The starting design was a 94-residue minibinder that laid its third helix across a helical face of the target, a sigma24-family specialized sigma subunit of DNA-directed RNA polymerase from Planomonospora, or possibly one domain of it. Every structure and outcome here was computed, so each verdict comes from a predicted interface and none from an experiment.

Target sequence: MTEEDEAAFDEFLAARSTALLRTAILVCGASQHDAEDLGQHALEKVYRHWDRIRHDNPEAYARRVVVNAAISPRSPGTGRGRS

Starting binder: MIEELKRELARRIEETEERFRELRRLMREGGFDRDPPIARRADSLLSQKRRIRRLGEEADSPEAVREQILKIKILLFLVMFLIEKVKELEEARQ

Predicted starting complex, target first:
């Protein structure tokens, strides 16, 4: 990544990390330390793919990573095997 | 190149250590140093900082040092987020 890409990622962290971490807590419910680990994982994935996604809504990407990683096959509305 | 990156990493680790000192002070003042989930999270973050320092010192390539710079950037926000959470919990007890 270039220095410009790094600076753009730093701006993303500063602007979006708190909201992403709060989203992870909401999705995970009572398990807050797991939720914060998911948020950390999502931020690391955003960085690893930054050159591809920085121009294509990285906040939406990060939120999707958090939601997908929250692993709940038993949730109503997942559309998967519960119902 | 490596030395410049290692100096940046050390500076960011020092900044993060200042936030840890603030976190520990707030937890003690608020009584959350005895709250197992919060205390456990703070210990986990401290362990991550120690690993970042060790791996940064052992790094023999710019890419390895950059990886630790990424991790310390994210860790700083995790520590600041926990600081905010402790402050919010203290306010809620008012």

Along the binder's third helix, Leu70, Ile74, Phe77, Leu78 and Phe81 formed a hydrophobic stripe, running from the target's Phe9 and Tyr47 to its Leu21 and Ile25. Polar residues lined the edges, with more reaching in from the second helix. Swaps always refer to the binder, and each mutant was compared with the parent, the best design up to that point.

We begin with R12Y/R40Q/K71I/F77W, which was expected to hurt badly. Lys71 had formed a salt bridge with the target's Glu44, which isoleucine cannot do, and tryptophan needed more room than Phe77 had taken against the target's Leu13, Ala14 and Ser17. The two arginines had only grazed the target. The mutant could not be placed reliably, so I cannot single out a cause.

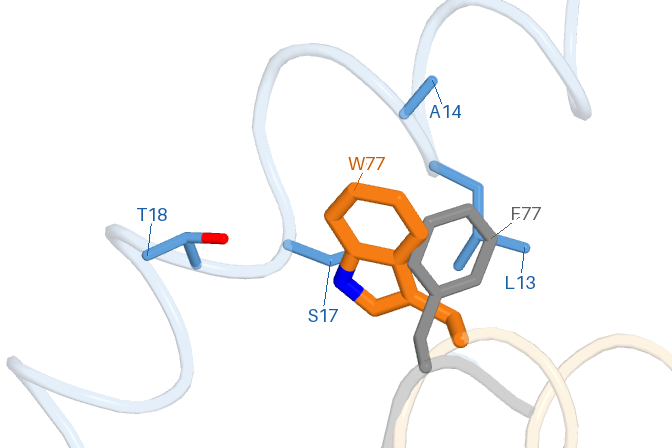
F77W near the target's Leu13, Ala14, Ser17 and Thr18, with the old side chain gray, the new one orange and target residues blue. Dashes in these pictures mark polar contacts in a single prediction; some don't hold up in repeat predictions, and the text doesn't count them.

S44A/L78F/L89E/E91A was expected to hurt. Only Leu78 had been in steady contact, resting against the target's Leu21 and Gln40. A rigid ring may have fitted poorly there, but the mutant's pose was uncertain and the other swaps could have mattered.

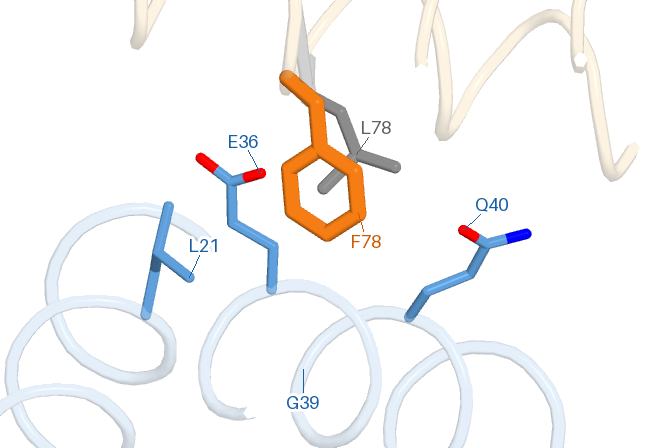
L78F beside the target's Leu21, Glu36 and Gln40.

For R41K/L70V/K71N/K85L, the prediction was a large loss. Arg41 had paired with the target's Glu36, Leu70 had leaned on its Phe9 and Tyr47, and Lys85 had hydrogen-bonded to its Gln32. Lysine kept the charge at 41, but valine shortened the reach at 70, and the other swaps removed charged partners for Glu44 and Gln32. No trustworthy pose emerged.

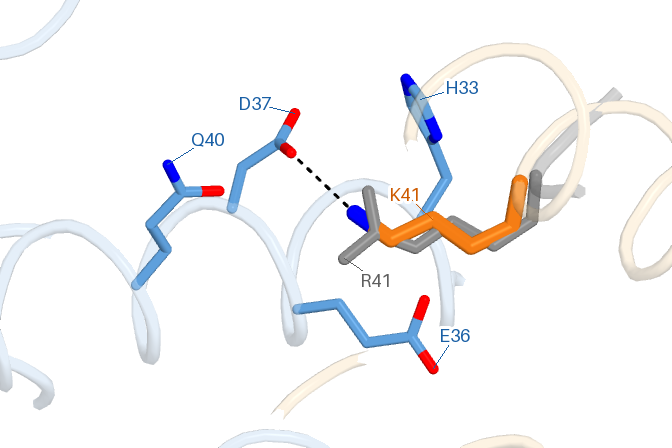
R41K with the target's His33, Glu36, Asp37 and Gln40.

R41F/L70F/L78S/K85I was also expected to do serious harm. It removed the charge facing the target's Glu36 and the hydrogen-bond donor facing Gln32, while enlarging one leucine of the stripe and shrinking the other. Any of these might explain why it found no settled position.

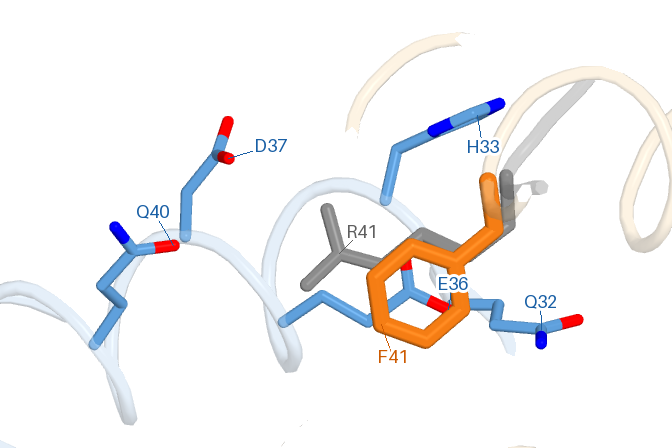
R41F near the target's Gln32, His33, Glu36 and Asp37.

The single swap E88Y was expected to hurt, though with some doubt. Glu88, late in the third helix, had made a salt bridge with the target's Arg22. Neutral tyrosine cannot supply that pairing, which may have mattered in this parent, but its own position was unresolved.

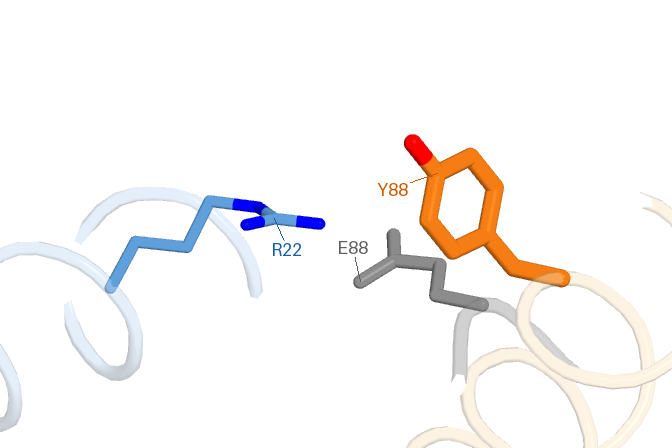
E88Y and the target's Arg22.

R12T, in the first helix, was predicted to hurt. Arg12 had merely brushed the target's Asp10, and the mutant had no reliable pose, so the contacts explain little. Perhaps a long, positive side chain was useful near that acidic patch even without a firm bond.

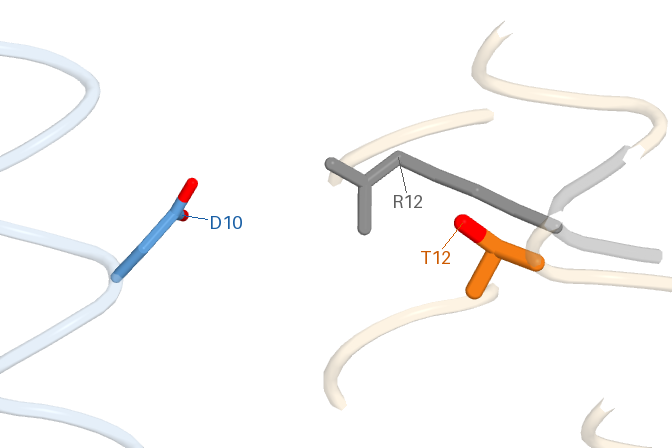
R12T and the target's Asp10.

With L70V/F81K/K85Y, the expected effect was harmful. Phe81 had spread across the target's Thr18, Leu21, Arg22, Ile25 and Glu36, and lysine would put a charge on that partly greasy surface, close to an arginine. That is a plausible liability, although both ends of the stripe changed together and the pose was unclear.

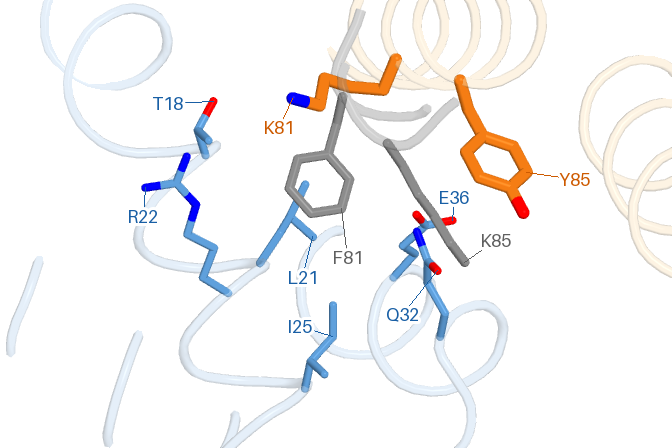
F81K and K85Y among the target's Thr18, Leu21, Arg22, Ile25 and Gln32.

K85E was expected to help greatly, and it became the parent. Lys85 had lain against the target's Gln32 and hydrogen-bonded to it, whereas Glu85 only skimmed Ile25. The binder's Gln48 also lost its hydrogen bond to the target's Gln40. The contacts therefore do not explain the gain. One possibility is that removing a positive charge eased repulsion from the target's Arg22.

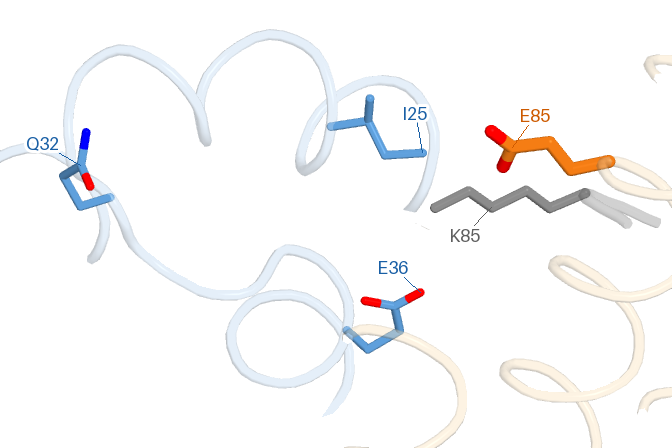
K85E near the target's Ile25, Gln32 and Glu36.

Next came R41K/L70E/L75H/L78N, with a heavy predicted cost. In this parent Leu70 touched the target's Phe9, Glu44 and Tyr47, so glutamate would bring a negative charge to aromatic rings and another acid. Asparagine withdrew a hydrophobic partner from the target's Leu21, while Leu75 had made no lasting contact. A more polar stripe is a likely suspect, but there was no dependable pose to check.

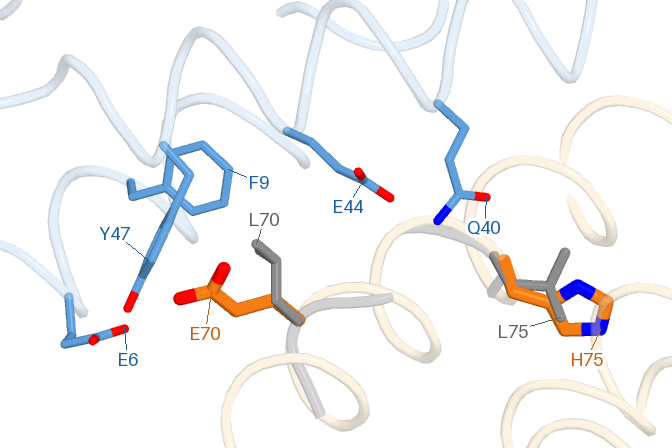
L70E and L75H with the target's Phe9, Gln40, Glu44 and Tyr47.

E8R/I38T/F81Y/E85K was expected to hurt severely. Glu8 and Ile38 had no regular partners on the target. The other swaps added a hydroxyl to the ring covering the target's Leu21 and Ile25, and restored Lys85. That reversal undid the earlier helpful swap and probably contributed, though the mutant's placement was uncertain.

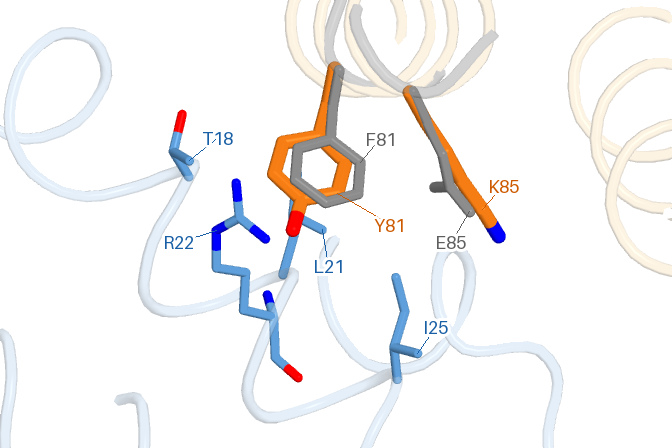
F81Y and E85K facing the target's Thr18, Leu21, Arg22 and Ile25.

On its own, F81Q was expected to hurt a great deal. Here the mutant still had a pose we can read. Gln81 hydrogen-bonded to the target's Thr18 and stayed against Thr18 and Leu21, but lost the ring's contacts with Arg22 and Ile25. I infer that broad nonpolar coverage was worth more here than a new hydrogen bond.

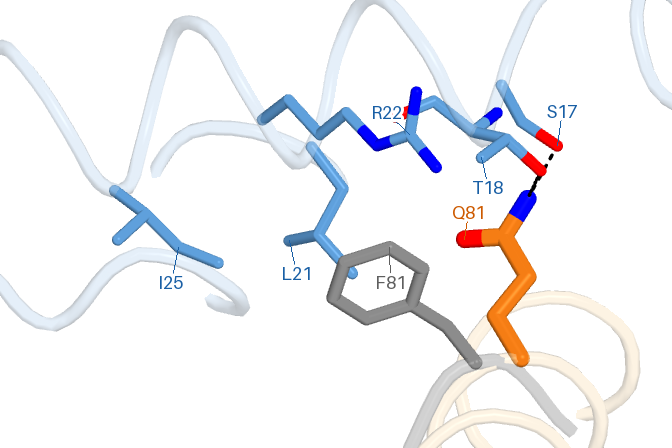
F81Q with the target's Thr18, Leu21, Arg22 and Ile25.

The prediction for R41K/Q48A/L70I/K71M was a steep decline. These swaps look mild, and Gln48 by now only brushed the target. Yet methionine lacks the charge with which Lys71 held the target's Glu44, and isoleucine branches differently from the leucine against Phe9 and Tyr47. Without a credible pose, their effects could not be separated.

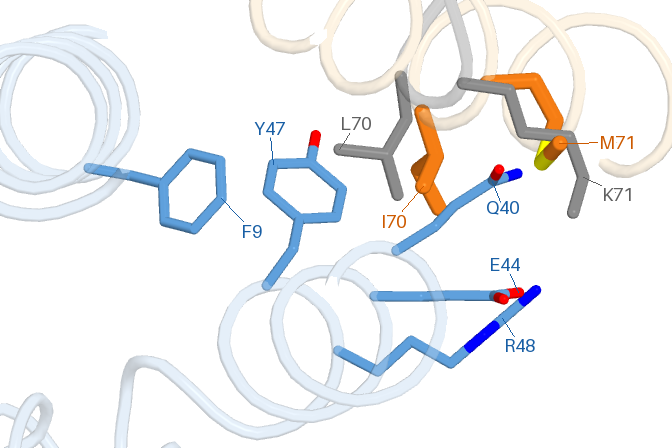
L70I and K71M near the target's Phe9, Glu44 and Tyr47.

L70F/K71Q/F77L/F81S was expected to be very damaging. It gave up the charge opposite the target's Glu44, the ring over Leu13 and Ala14, and the ring over Leu21 and Ile25, while adding bulk at 70. The binder could not be positioned with confidence. Serine at 81 would cover even less than glutamine had.

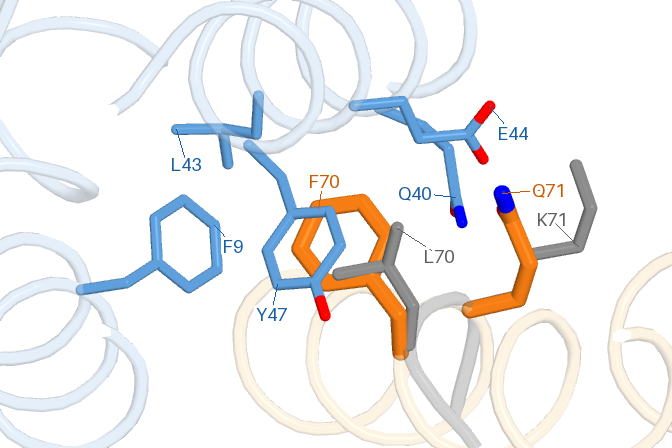
L70F and K71Q beside the target's Phe9, Leu43, Glu44 and Tyr47.

For L70W/L75M/F77G/F81Y, a large setback was predicted. Glycine left no side chain to meet the target's Leu13 and Ala14, and it tends to destabilize helices. Tryptophan and tyrosine enlarged residues already in contact at either end of the stripe. With the pose unresolved, these remain only candidate explanations.

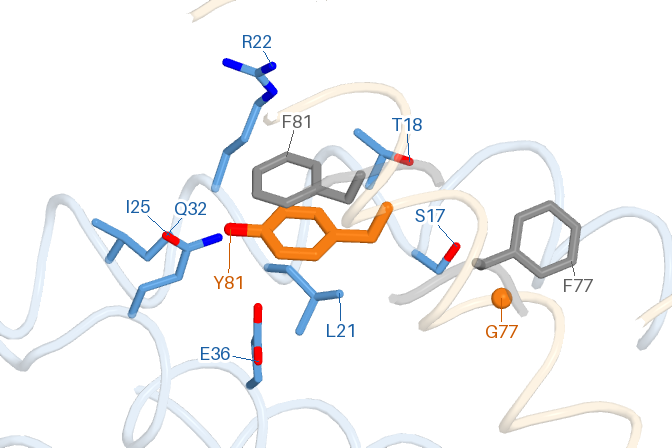
F81Y and F77G near the target's Ser17, Thr18, Leu21 and Ile25.

F77Y/M80I/L82R was expected to help, and all three swaps were carried forward. Tyr77 kept the ring against the target's Leu13 and Ala14 and regained contact with Ser17. Position 80 stayed out of the interface. Leu82 had no steady partner, but Arg82 reached the target's Gln32 with a hydrogen bond and Glu36 with a salt bridge, which the binder's Arg41 gave up.

Elsewhere, the binder's Arg12 gained a salt bridge to the target's Asp10, and Leu70 lost touch with Glu44. Arginine suits that acidic edge, but the credit belongs to the group.

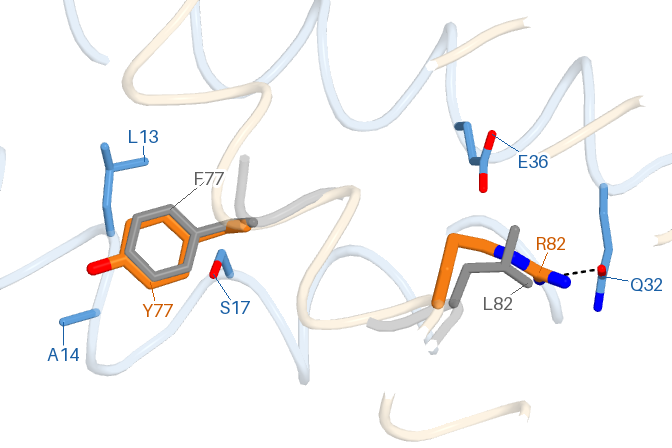
F77Y and L82R with the target's Leu13, Ala14, Ser17, Gln32 and Glu36.

I38T/L78K/E85Q/E88Y brought an expected improvement and became the parent. Lys78 traded leucine's packing against the target's Leu21 and Gln40 for a hydrogen bond to Gln40, a polar partner that a long, flexible amine can reach. Thr38, Gln85 and Tyr88 made no steady contacts. The salt bridge from Glu88 to the target's Arg22 disappeared, as did the hydrogen bonds from Arg41 and Arg82 to its Gln32.

Notice that E88Y had probably hurt when tried alone. In this design the binder's Glu84 paired with Arg22, which may have made Glu88 dispensable. No individual swap can claim the gain.

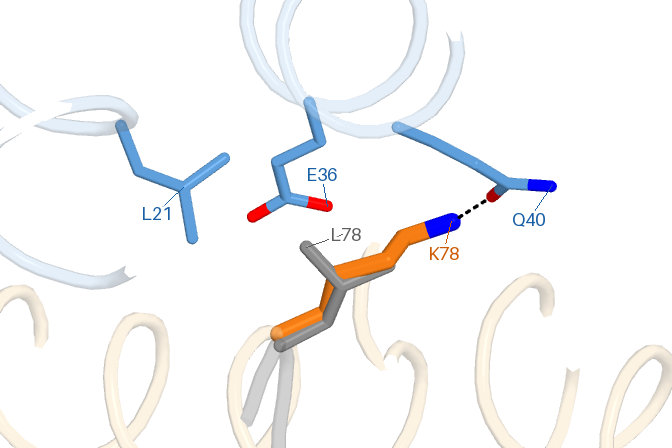
L78K beside the target's Leu21, Glu36 and Gln40.

I74K was expected to hurt sharply. Ile74 had nestled against the target's Gln40, Leu43 and Glu44, and with lysine there the binder had no convincing pose. Although an acid lay nearby, this position probably needed compact hydrophobic packing more than another charge.

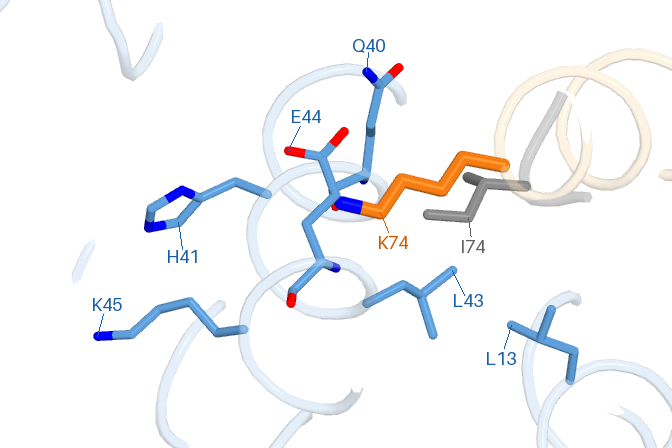
I74K among the target's Gln40, Leu43 and Glu44.

The best design overall thus carried I38T/F77Y/L78K/M80I/L82R/K85Q/E88Y relative to the start. It was predicted to be far better than the starting binder, with a confidently modelled interface.

Final binder: MIEELKRELARRIEETEERFRELRRLMREGGFDRDPPTARRADSLLSQKRRIRRLGEEADSPEAVREQILKIKILLYKVIFRIEQVKYLEEARQ

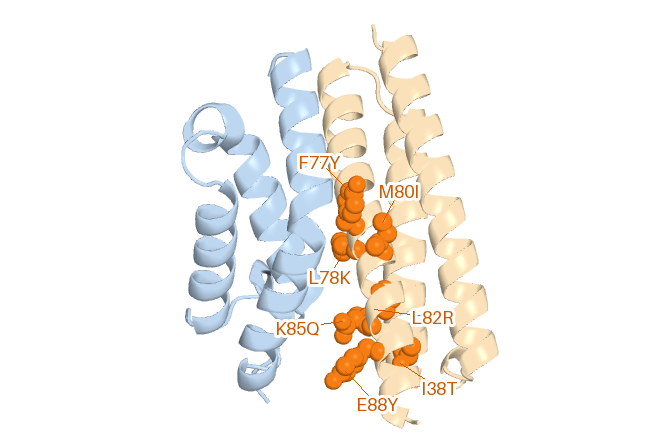
The final complex, with the target pale blue, the binder pale orange and side chains that differ from the start as orange spheres.

So what does this target want? The predictions favor a helix with a hydrophobic core: Ile74 against the target's Leu43, Phe81 over its Leu21 and Ile25, an aromatic ring at 77 along Leu13, Ala14 and Ser17, and Leu70 against Phe9 and Tyr47. The evidence is clearest at 74 and 81, since 70 and 77 were changed only in groups.

Around that core, the favored design matched charges. The binder's Arg12 and Lys73 met the target's Asp10, Lys73 also met Glu6, Lys71 met Glu44, Arg82 met Glu36, and Glu84 met Arg22, while Lys78 donated a hydrogen bond to Gln40. The predictions argue against a charge at 74, a polar replacement for the ring at 81, threonine at 12 and lysine at 85. They favor keeping the core nonpolar and placing the polar partners along its rim.